The starting design is an antibody Fv set against a bacterial glutaredoxin, over a site made mostly of helices with some neighbouring strand.

Target sequence: MTPKIEVYTTKTCPYCVRAKALLKSRSIAFQEITIDPNDDLQWDALERRSGMQTVPQIFVDGKILGGYTDLADLDARDRLESLKAG

Starting design: VH: QVQLVESGGGVVRPGRSLRLSCAASGFTISNFYMNWVRQAPGKGLEWVAYINPNVNLKTYRDSVKGRFTISRDDSKNTLYLQMNSLRTEDTAVYYCAREPMLVRLDEDSEYGLSVWGLGTTVTVSS VL: DIVMTQSPLSLSVTPGEPASISCRSSQSLVHSDGKSFLDWYLQKPGHSPQLLIYLASNRASGVPDRFSGSGSGTEYTLKISRVEAEDVGVYYCMQNWKDPLTFGQGTKLEIK

Predicted structure:
């Protein structure tokens, strides 16, 4: 089964741009979910789910993987293939 | 103070199952890649599987894929290897090993398999 | 799979003399950022493996400076400038560039 990948972003987020570009460059499918940083309810719900206060937030099958730096670690060791495999 | 201790090894016939445990102390297991590496009697080291930090992403060597399952219980700070359909060629000492994330290192952290357990012996024979 | 080939497979060394172990990979282990994903481990008799060198050239904590790693691409070398009795064991290189992670065959070091 292919893991379900969700990327939570905001409109003006340079690390979000980098994270999406990295995923696209490796042909990894994801759903982008753009949040309004002024919507405290959305932001609080995201933080309760992930424990993170920044974007991007990358989820794999509903569990938090981390942000851009976590994704970059996987890429640095050519370990993004696990995000394609089921 | 950082320590890994494996358990659950034993002698079993082919086709049986065993579950190995690796209890971690002195660090939070979910912050690291956790690996299983095995060594057959008189042979070299052979990587078996790893599980990613935090998420349930699991990677296996081809010869164990579909038979072995790596998993982690964060509440017990323990790594597991469920070994089903055991074969004689699975006979080995099994080590767990901690692997730090490349981009999340403090000054004293090391890349690679930086902390190893003492090993637990699995013997599969008729 | 990336095949790791060590040479020699055994060494017998007089205490105080240098030793050199080679490791060759079937493909490059170098990321575009310049890091070489090659580690060295020592397994002393009756013990678990221990990390000696990571990312080709970095000594792990507590490893004496007589141990050094070098190389890039597909060719890597572990050197021990002056072998001591405590260095006896089997040395392994390992690549952590692409799955599956793979080890060399091992090099057994003994004292003459």
């Amino acid at each position: 089964m292919t893991p379900k990948i969700e990327v939570y972003t905001t409109k003006t987020c340079p690390y979000c741009v980098r994270a999406k570009a990295l995923l696209k460059s490796r042909s990894i499918a994801f759903q982008e979910i753009t949040i309004d940083p002024n919507d405290d309810l959305q932001w609080d719900a995201l933080e309760r789910r992930s424990g993170m206060q920044t974007v991007p937030q990358i989820f794999v099958d509903g569990k938090i993987l981390g942000g851009y730096t976590d994704l970059a670690d996987l890429d640095a060791r050519d370990r993004l293939e696990s995000l394609k495999a089921g | 103070q950082v320590q890994l201790v494996e358990s659950g090894g034993g002698v079993v016939r082919p086709g049986r199952s065993l579950r190995l445990s690796c209890a971690a102390s002195g660090f939070t297991i979910s912050n690291f890649y956790m690996n299983w590496v095995r060594q057959a009697p008189g042979k070299g080291l052979e990587w078996v599987a790893y599980i990613n930090p935090n998420v349930n992403l699991k990677t296996y060597r081809d010869s164990v894929k579909g038979r072995f399952t790596i998993s982690r219980d964060d509440s017990k700070n323990t790594l597991y290897l469920q070994m089903n359909s055991l074969r004689t060629e699975d006979t080995a000492v099994y080590y767990c090993a901690r692997e730090p994330m490349l981009v999340r290192l403090d000054e004293d952290s090391e890349y690679g398999l930086s902390v190893w357990g003492l090993g637990t012996t699995v013997t599969v024979s008729s | 799979d990336i095949v790791m080939t060590q040479s020699p497979l055994s060494l017998s060394v007089t205490p105080g003399e240098p030793a050199s172990i080679s490791c060759r990979s079937s493909q490059s282990l170098v990321h575009s950022d310049g890091k070489s994903f090659l580690d060295w481990y020592l397994q002393k008799p009756g013990h678990s493996p221990q990390l000696l060198i990571y990312l080709a050239s970095n000594r792990a904590s507590g490893v004496p400076d007589r141990f050094s790693g070098s190389g890039s691409g597909t060719e890597y070398t572990l050197k021990i400038s002056r072998v001591e009795a405590e260095d006896v064991g089997v040395y392994y290189c390992m690549q952590n560039w692409k799955d599956p992670l793979t080890f060399g065959q091992g090099t057994k070091l003994e004292i003459k």

Binder residues carry the prefix H: (heavy chain) or L: (light chain), and target residues have none. Numbering runs sequentially along each chain. Every structure and binding outcome here is a computed prediction, not a measurement.

In CDR-H2, H:V55 and H:L57 cover a largely hydrophobic patch around V60, L65 and L83. CDR-H3 supplies salt bridges, from H:E99 to R77 and R79 and from H:R104 to D70. The light chain lies along the stretch from A76 to R79. Each step mutates the current lead, the best design so far, and is judged against it.

## Step 1: H:N54S and L:W97Y

H:N54, in CDR-H2, rests against I64 and hydrogen bonds to its backbone, while L:W97, in CDR-L3, leans on A76. If you make H:N54S and L:W97Y together, predicted binding goes down.

The variant has no reliable pose from which to read contacts. Both side chains shrink and may fall short of their partners, but neither mutation can be singled out. Both are dropped.

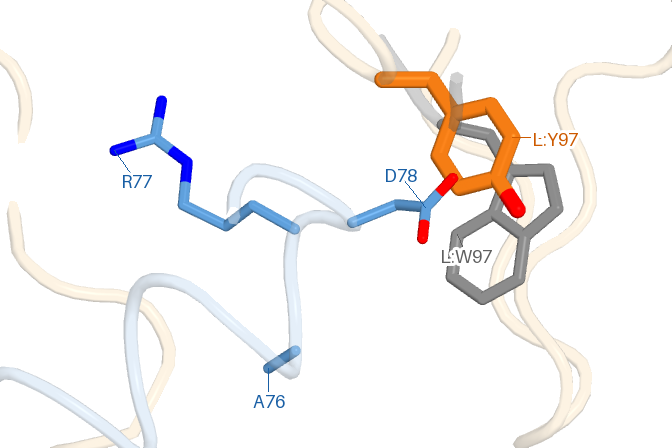
L:W97Y beside A76, R77 and D78, with the old side chain in gray, the new one in orange and target residues in blue. In every panel, a dashed line is a polar contact in that particular model; the description keeps to bonds found in a majority of the models.

## Step 2: H:T59L

H:T59, in CDR-H2, has no consistent contact with the target. With leucine in its place, modelled binding appears sharply diminished.

The variant cannot be placed with confidence, and the contacts do not explain the loss. Threonine may help support the loop's shape, and it stays.

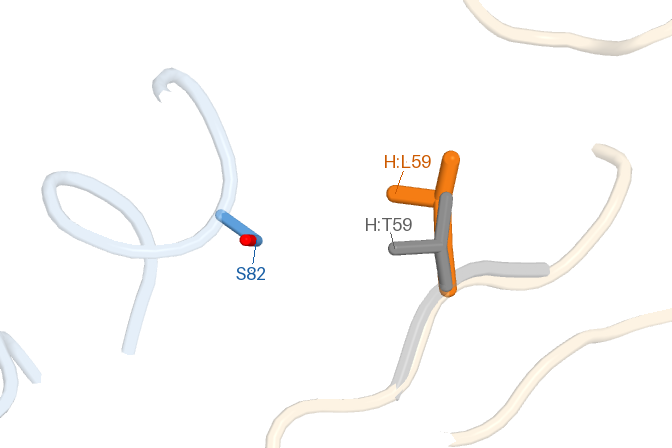
H:T59L near target S82, with the variant laid onto the earlier design's pose.

## Step 3: H:N54I

This time H:N54 changes alone, trading the amide that bonds to the I64 backbone for a branched hydrocarbon. For H:N54I, the predicted outcome is a loss of affinity.

Again the pose is uncertain. Isoleucine's side chain cannot hydrogen bond, and the serine in step 1 is shorter than asparagine, so the position may need both polarity and reach. The starting design remains the current lead.

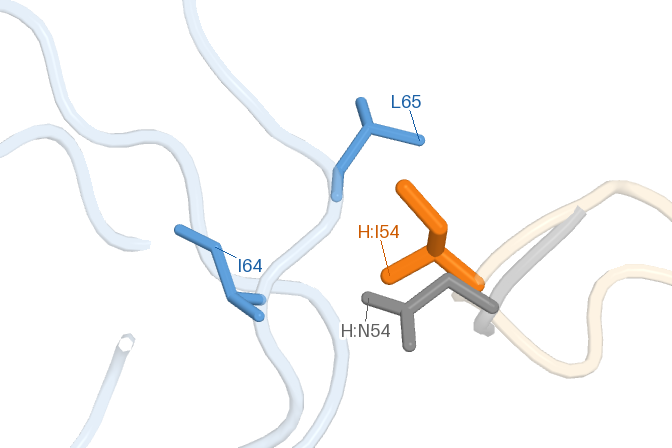
H:N54I near target I64 and L65, with the variant overlaid on the earlier design's pose.

## Step 4: H:N52L

H:N52, also in CDR-H2, only grazes L74. With H:N52L in place, the binder is predicted to outperform the current lead.

The leucine settles against L74, and H:Y33 picks up a hydrogen bond to R79. A hydrophobic partner probably suits L74 better than an amide, which is costly to pull out of water. H:N52L is carried forward.

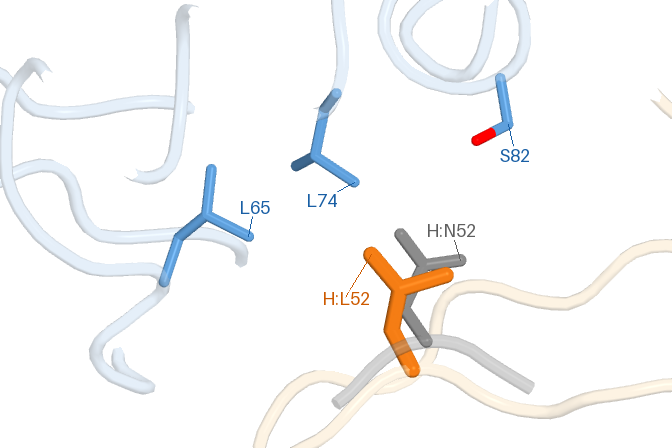
H:N52L with target L65, L74 and S82.

## Step 5: H:Y111L

In the current lead, H:Y111 of CDR-H3 hydrogen bonds to R77. If you swap it for leucine, predicted binding goes down.

H:L111 makes no lasting contact with the target. It lacks tyrosine's length and hydroxyl, which likely leaves it little to offer the arginine. Tyrosine stays.

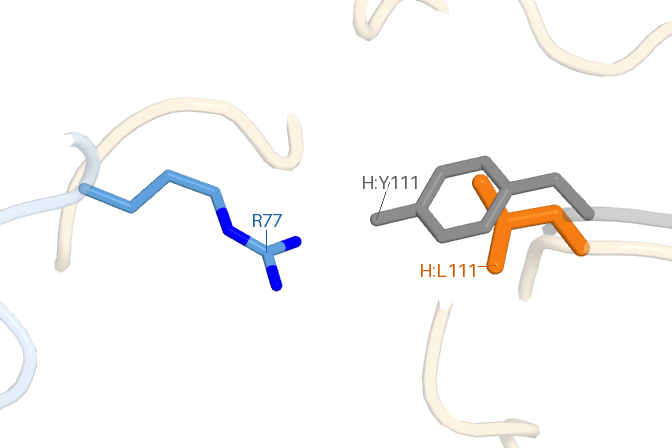
H:Y111L with target R77.

## Step 6: L:N96D

L:N96, in CDR-L3, makes a backbone hydrogen bond to R77 and also hydrogen bonds to R79. In the presence of L:N96D, modelled binding appears unaffected.

Aspartate keeps the backbone bond and forms salt bridges with both arginines. The cost of burying a charge may cancel the added attraction. The mutation is not kept.

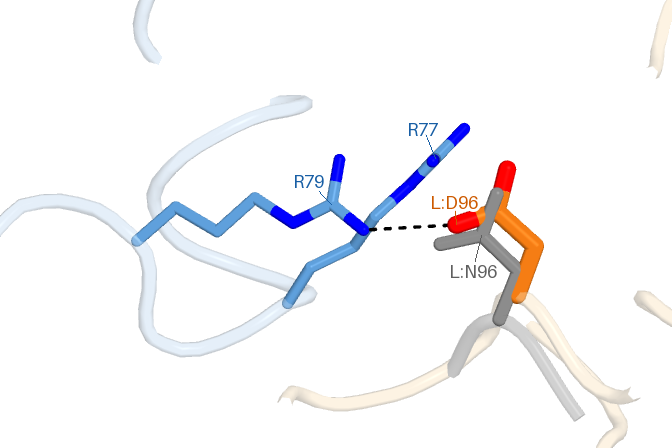
L:N96D with target R77 and R79.

## Step 7: L:W97R

L:W97 now lies against both A76 and R77. For L:W97R, the prediction is a loss of affinity.

The arginine only brushes A76, R77 and D78. L:N96 loses its backbone bond to R77, H:V103 leaves D70, and H:Y33 trades its bond to R79 for one to R77, packing against that residue and L74. Tryptophan's broad ring probably steadies this region better than a flexible cation beside two target arginines. The current lead stands.

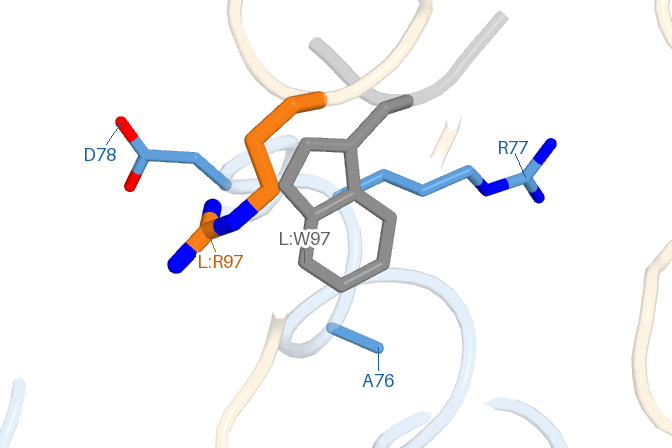
L:W97R with target A76, R77 and D78.

## Step 8: H:V103S and L:D99P

H:V103, in CDR-H3, sits against the acidic D70 and D73, and L:D99, in CDR-L3, forms a salt bridge with R79. With H:V103S and L:D99P in place, the binder is predicted to beat the current lead.

Serine touches T69 and D70 and hydrogen bonds to the latter. Proline gives up the salt bridge and rests on D78. Elsewhere, H:E99 bridges to R79, H:Y33 packs against R79, and H:M101 meets L74. A hydroxyl plausibly suits the acidic surface, and proline may stiffen its loop, but the credit cannot be divided. Both are carried forward.

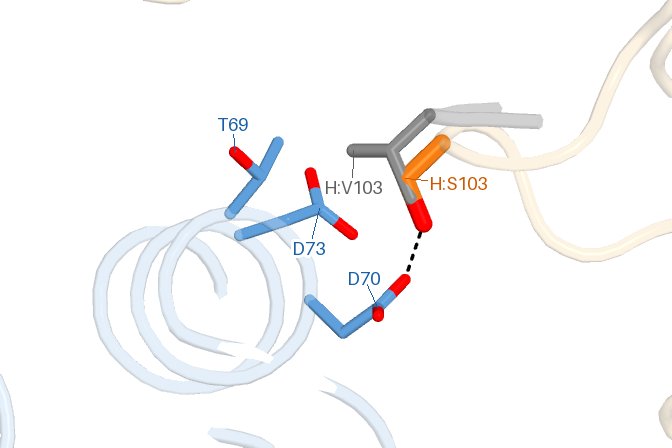
H:V103S with target T69, D70 and D73.

## Step 9: L:N96S

L:N96 still holds R77 through a backbone hydrogen bond and also bonds to R79. If you shorten it to serine, predicted binding stays put.

Serine makes backbone bonds to both arginines, and L:H31 gains contact with A76. Taken with step 6, this suggests that the backbone matters more here than the choice among small polar side chains. Asparagine remains.

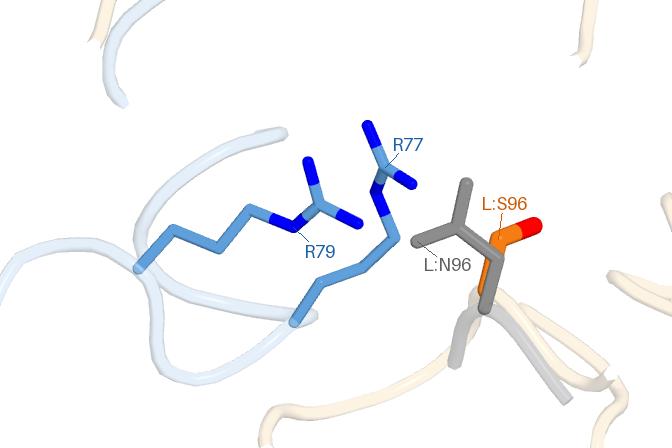
L:N96S with target R77 and R79.

## Step 10: L:F37L

The ring of L:F37, in CDR-L1, presses against R77. In the presence of L:F37L, modelled binding appears enhanced.

Leucine hardly reaches R77, but H:L102 and L:H31 now pack against that arginine, and L:H31 hydrogen bonds to D73. H:Y33 loses its packing against R79. The smaller side chain may give its neighbours room to close in. L:F37L joins the current lead.

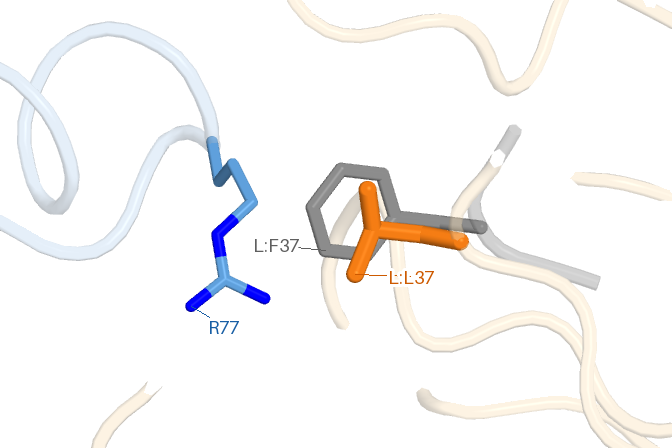
L:F37L with target R77.

## Step 11: L:P99T

L:P99 now rests against R79. For L:P99T, the predicted outcome is essentially no change in affinity.

Threonine only skims R79, while H:Y50 gains a hydrogen bond to it and L:H31 loses its packing against R77. These shifts may balance out, so proline does not seem essential. It stays, as the swap offers no predicted advantage.

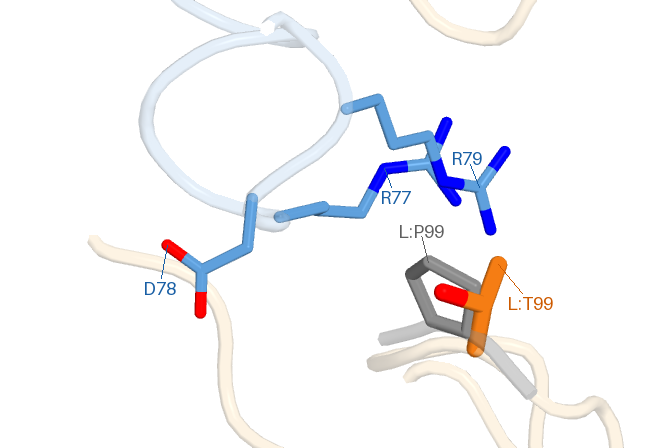
L:P99T with target R77, D78 and R79.

## Step 12: H:Y33W and L:K98R

H:Y33, in CDR-H1, hydrogen bonds to R79. L:K98, in CDR-L3, lies along R77 and D78 and forms a salt bridge with D78. With H:Y33W and L:K98R in place, the binder is predicted to fall far behind the current lead.

Tryptophan contacts L74 and R79 without the hydrogen bond. Arginine keeps lysine's packing but exchanges the salt bridge for a bond to the A76 backbone. Packing also disappears between H:M101 and L74, H:S103 and D70, and L:P99 and R79. Either lost polar contact could matter, and this step cannot separate them. Neither mutation is kept.

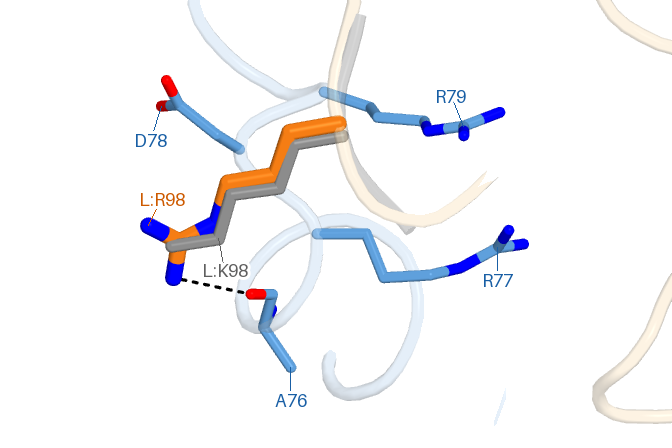
L:K98R with target A76, R77, D78 and R79.

## Step 13: H:V55D

H:V55, in CDR-H2, nestles among V60, K63 and L65. If you make it an aspartate, predicted binding drops steeply.

A salt bridge to K63 replaces that packing. H:N54 shifts from the I64 backbone to those of V60 and K63, and H:M101 loses D70 and L74. The charge pair is probably poor compensation for putting a carboxylate on a hydrophobic patch. Valine stays.

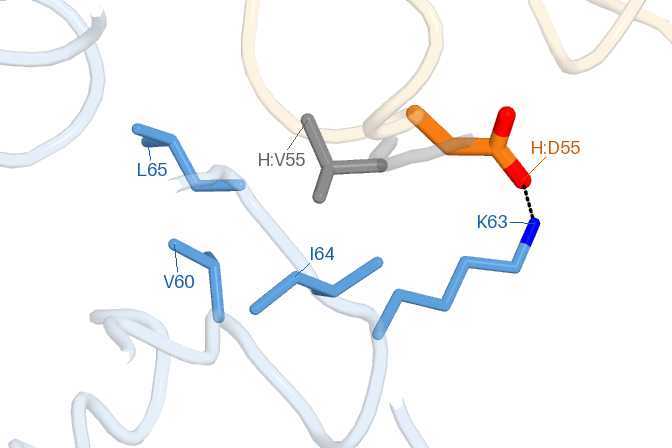
H:V55D with target V60, K63, I64 and L65.

## Step 14: H:Y33W

Now H:Y33, the hydrogen-bonding partner of R79, changes alone. In the presence of H:Y33W, modelled binding appears greatly diminished.

Tryptophan lies on L74 and makes no bond to R79. H:M101 loses contact with L74, while H:L57 gains S82. The larger ring likely both misses the arginine bond and crowds out the methionine. That could account for step 12, though it does not show that L:K98R is harmless. Tyrosine is retained.

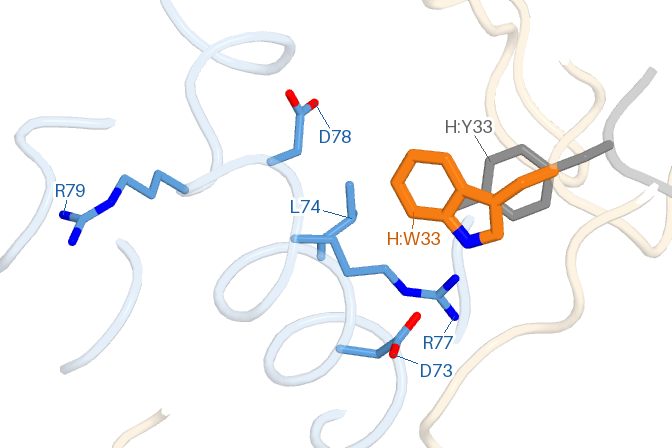
H:Y33W with target D73, L74, R77, D78 and R79.

## Step 15: L:H31Y

L:H31, in CDR-L1, hydrogen bonds to D73 and leans on R77. With tyrosine in its place, the binder is predicted to match the current lead.

Tyrosine preserves both interactions and adds packing against D73, suggesting that either polar ring can do the job. Histidine stays.

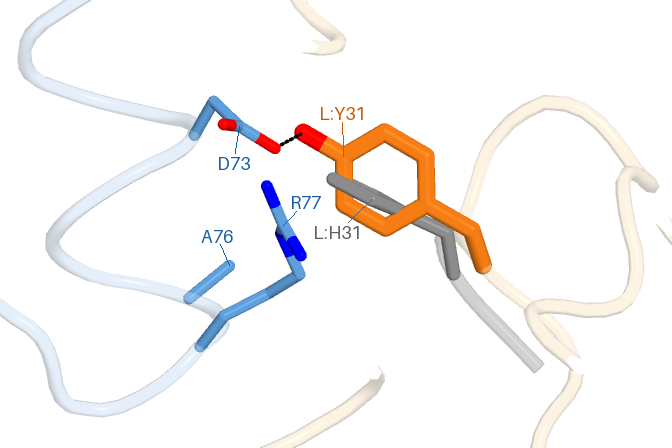
L:H31Y with target D73, A76 and R77.

## The final design

The best design in the series carries H:N52L, H:V103S, L:F37L and L:D99P. It is predicted to bind far better than the start, and its interface is modelled with confidence.

Final design: VH: QVQLVESGGGVVRPGRSLRLSCAASGFTISNFYMNWVRQAPGKGLEWVAYILPNVNLKTYRDSVKGRFTISRDDSKNTLYLQMNSLRTEDTAVYYCAREPMLSRLDEDSEYGLSVWGLGTTVTVSS VL: DIVMTQSPLSLSVTPGEPASISCRSSQSLVHSDGKSLLDWYLQKPGHSPQLLIYLASNRASGVPDRFSGSGSGTEYTLKISRVEAEDVGVYYCMQNWKPPLTFGQGTKLEIK

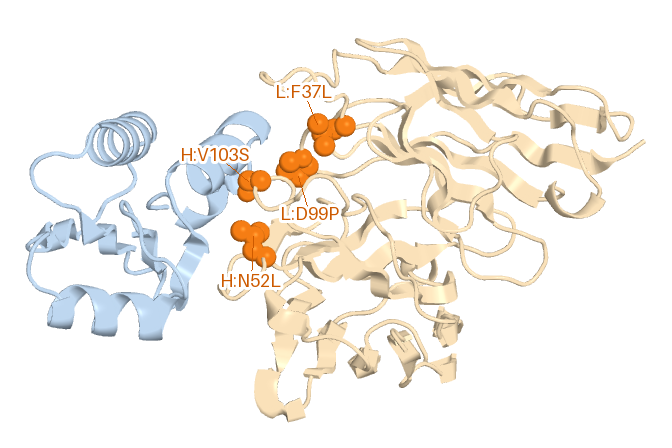
The whole final complex, with the target in pale blue, the binder in pale orange and side chains that differ from the start as orange spheres.

## What this target wants

The predictions favor aliphatic side chains over the target's hydrophobic surface: H:L52 on L74, H:V55 on V60 and L65, and H:L57 on V60 and L83. Beside them, they favor asparagine at H:54 to reach the I64 backbone.

Around R77 and R79, they favor hydrogen-bonding tyrosines at H:33 and H:111, tryptophan at L:97, and leucine over phenylalanine at L:37. The acidic residues take polar or positive partners: H:S103 and H:R104 at D70, histidine or tyrosine at L:31 for D73, and L:K98 at D78. Of these, H:104 is never varied, and H:103 and L:98 change only in paired mutations. L:96 tolerates asparagine, aspartate or serine, and L:99 proline or threonine.

The predictions argue against a negative charge at H:55, tryptophan at H:33, arginine at L:97, and aliphatic replacements at H:54 or H:111. They also disfavor leucine at H:59, even though the threonine there has no steady hold on the target.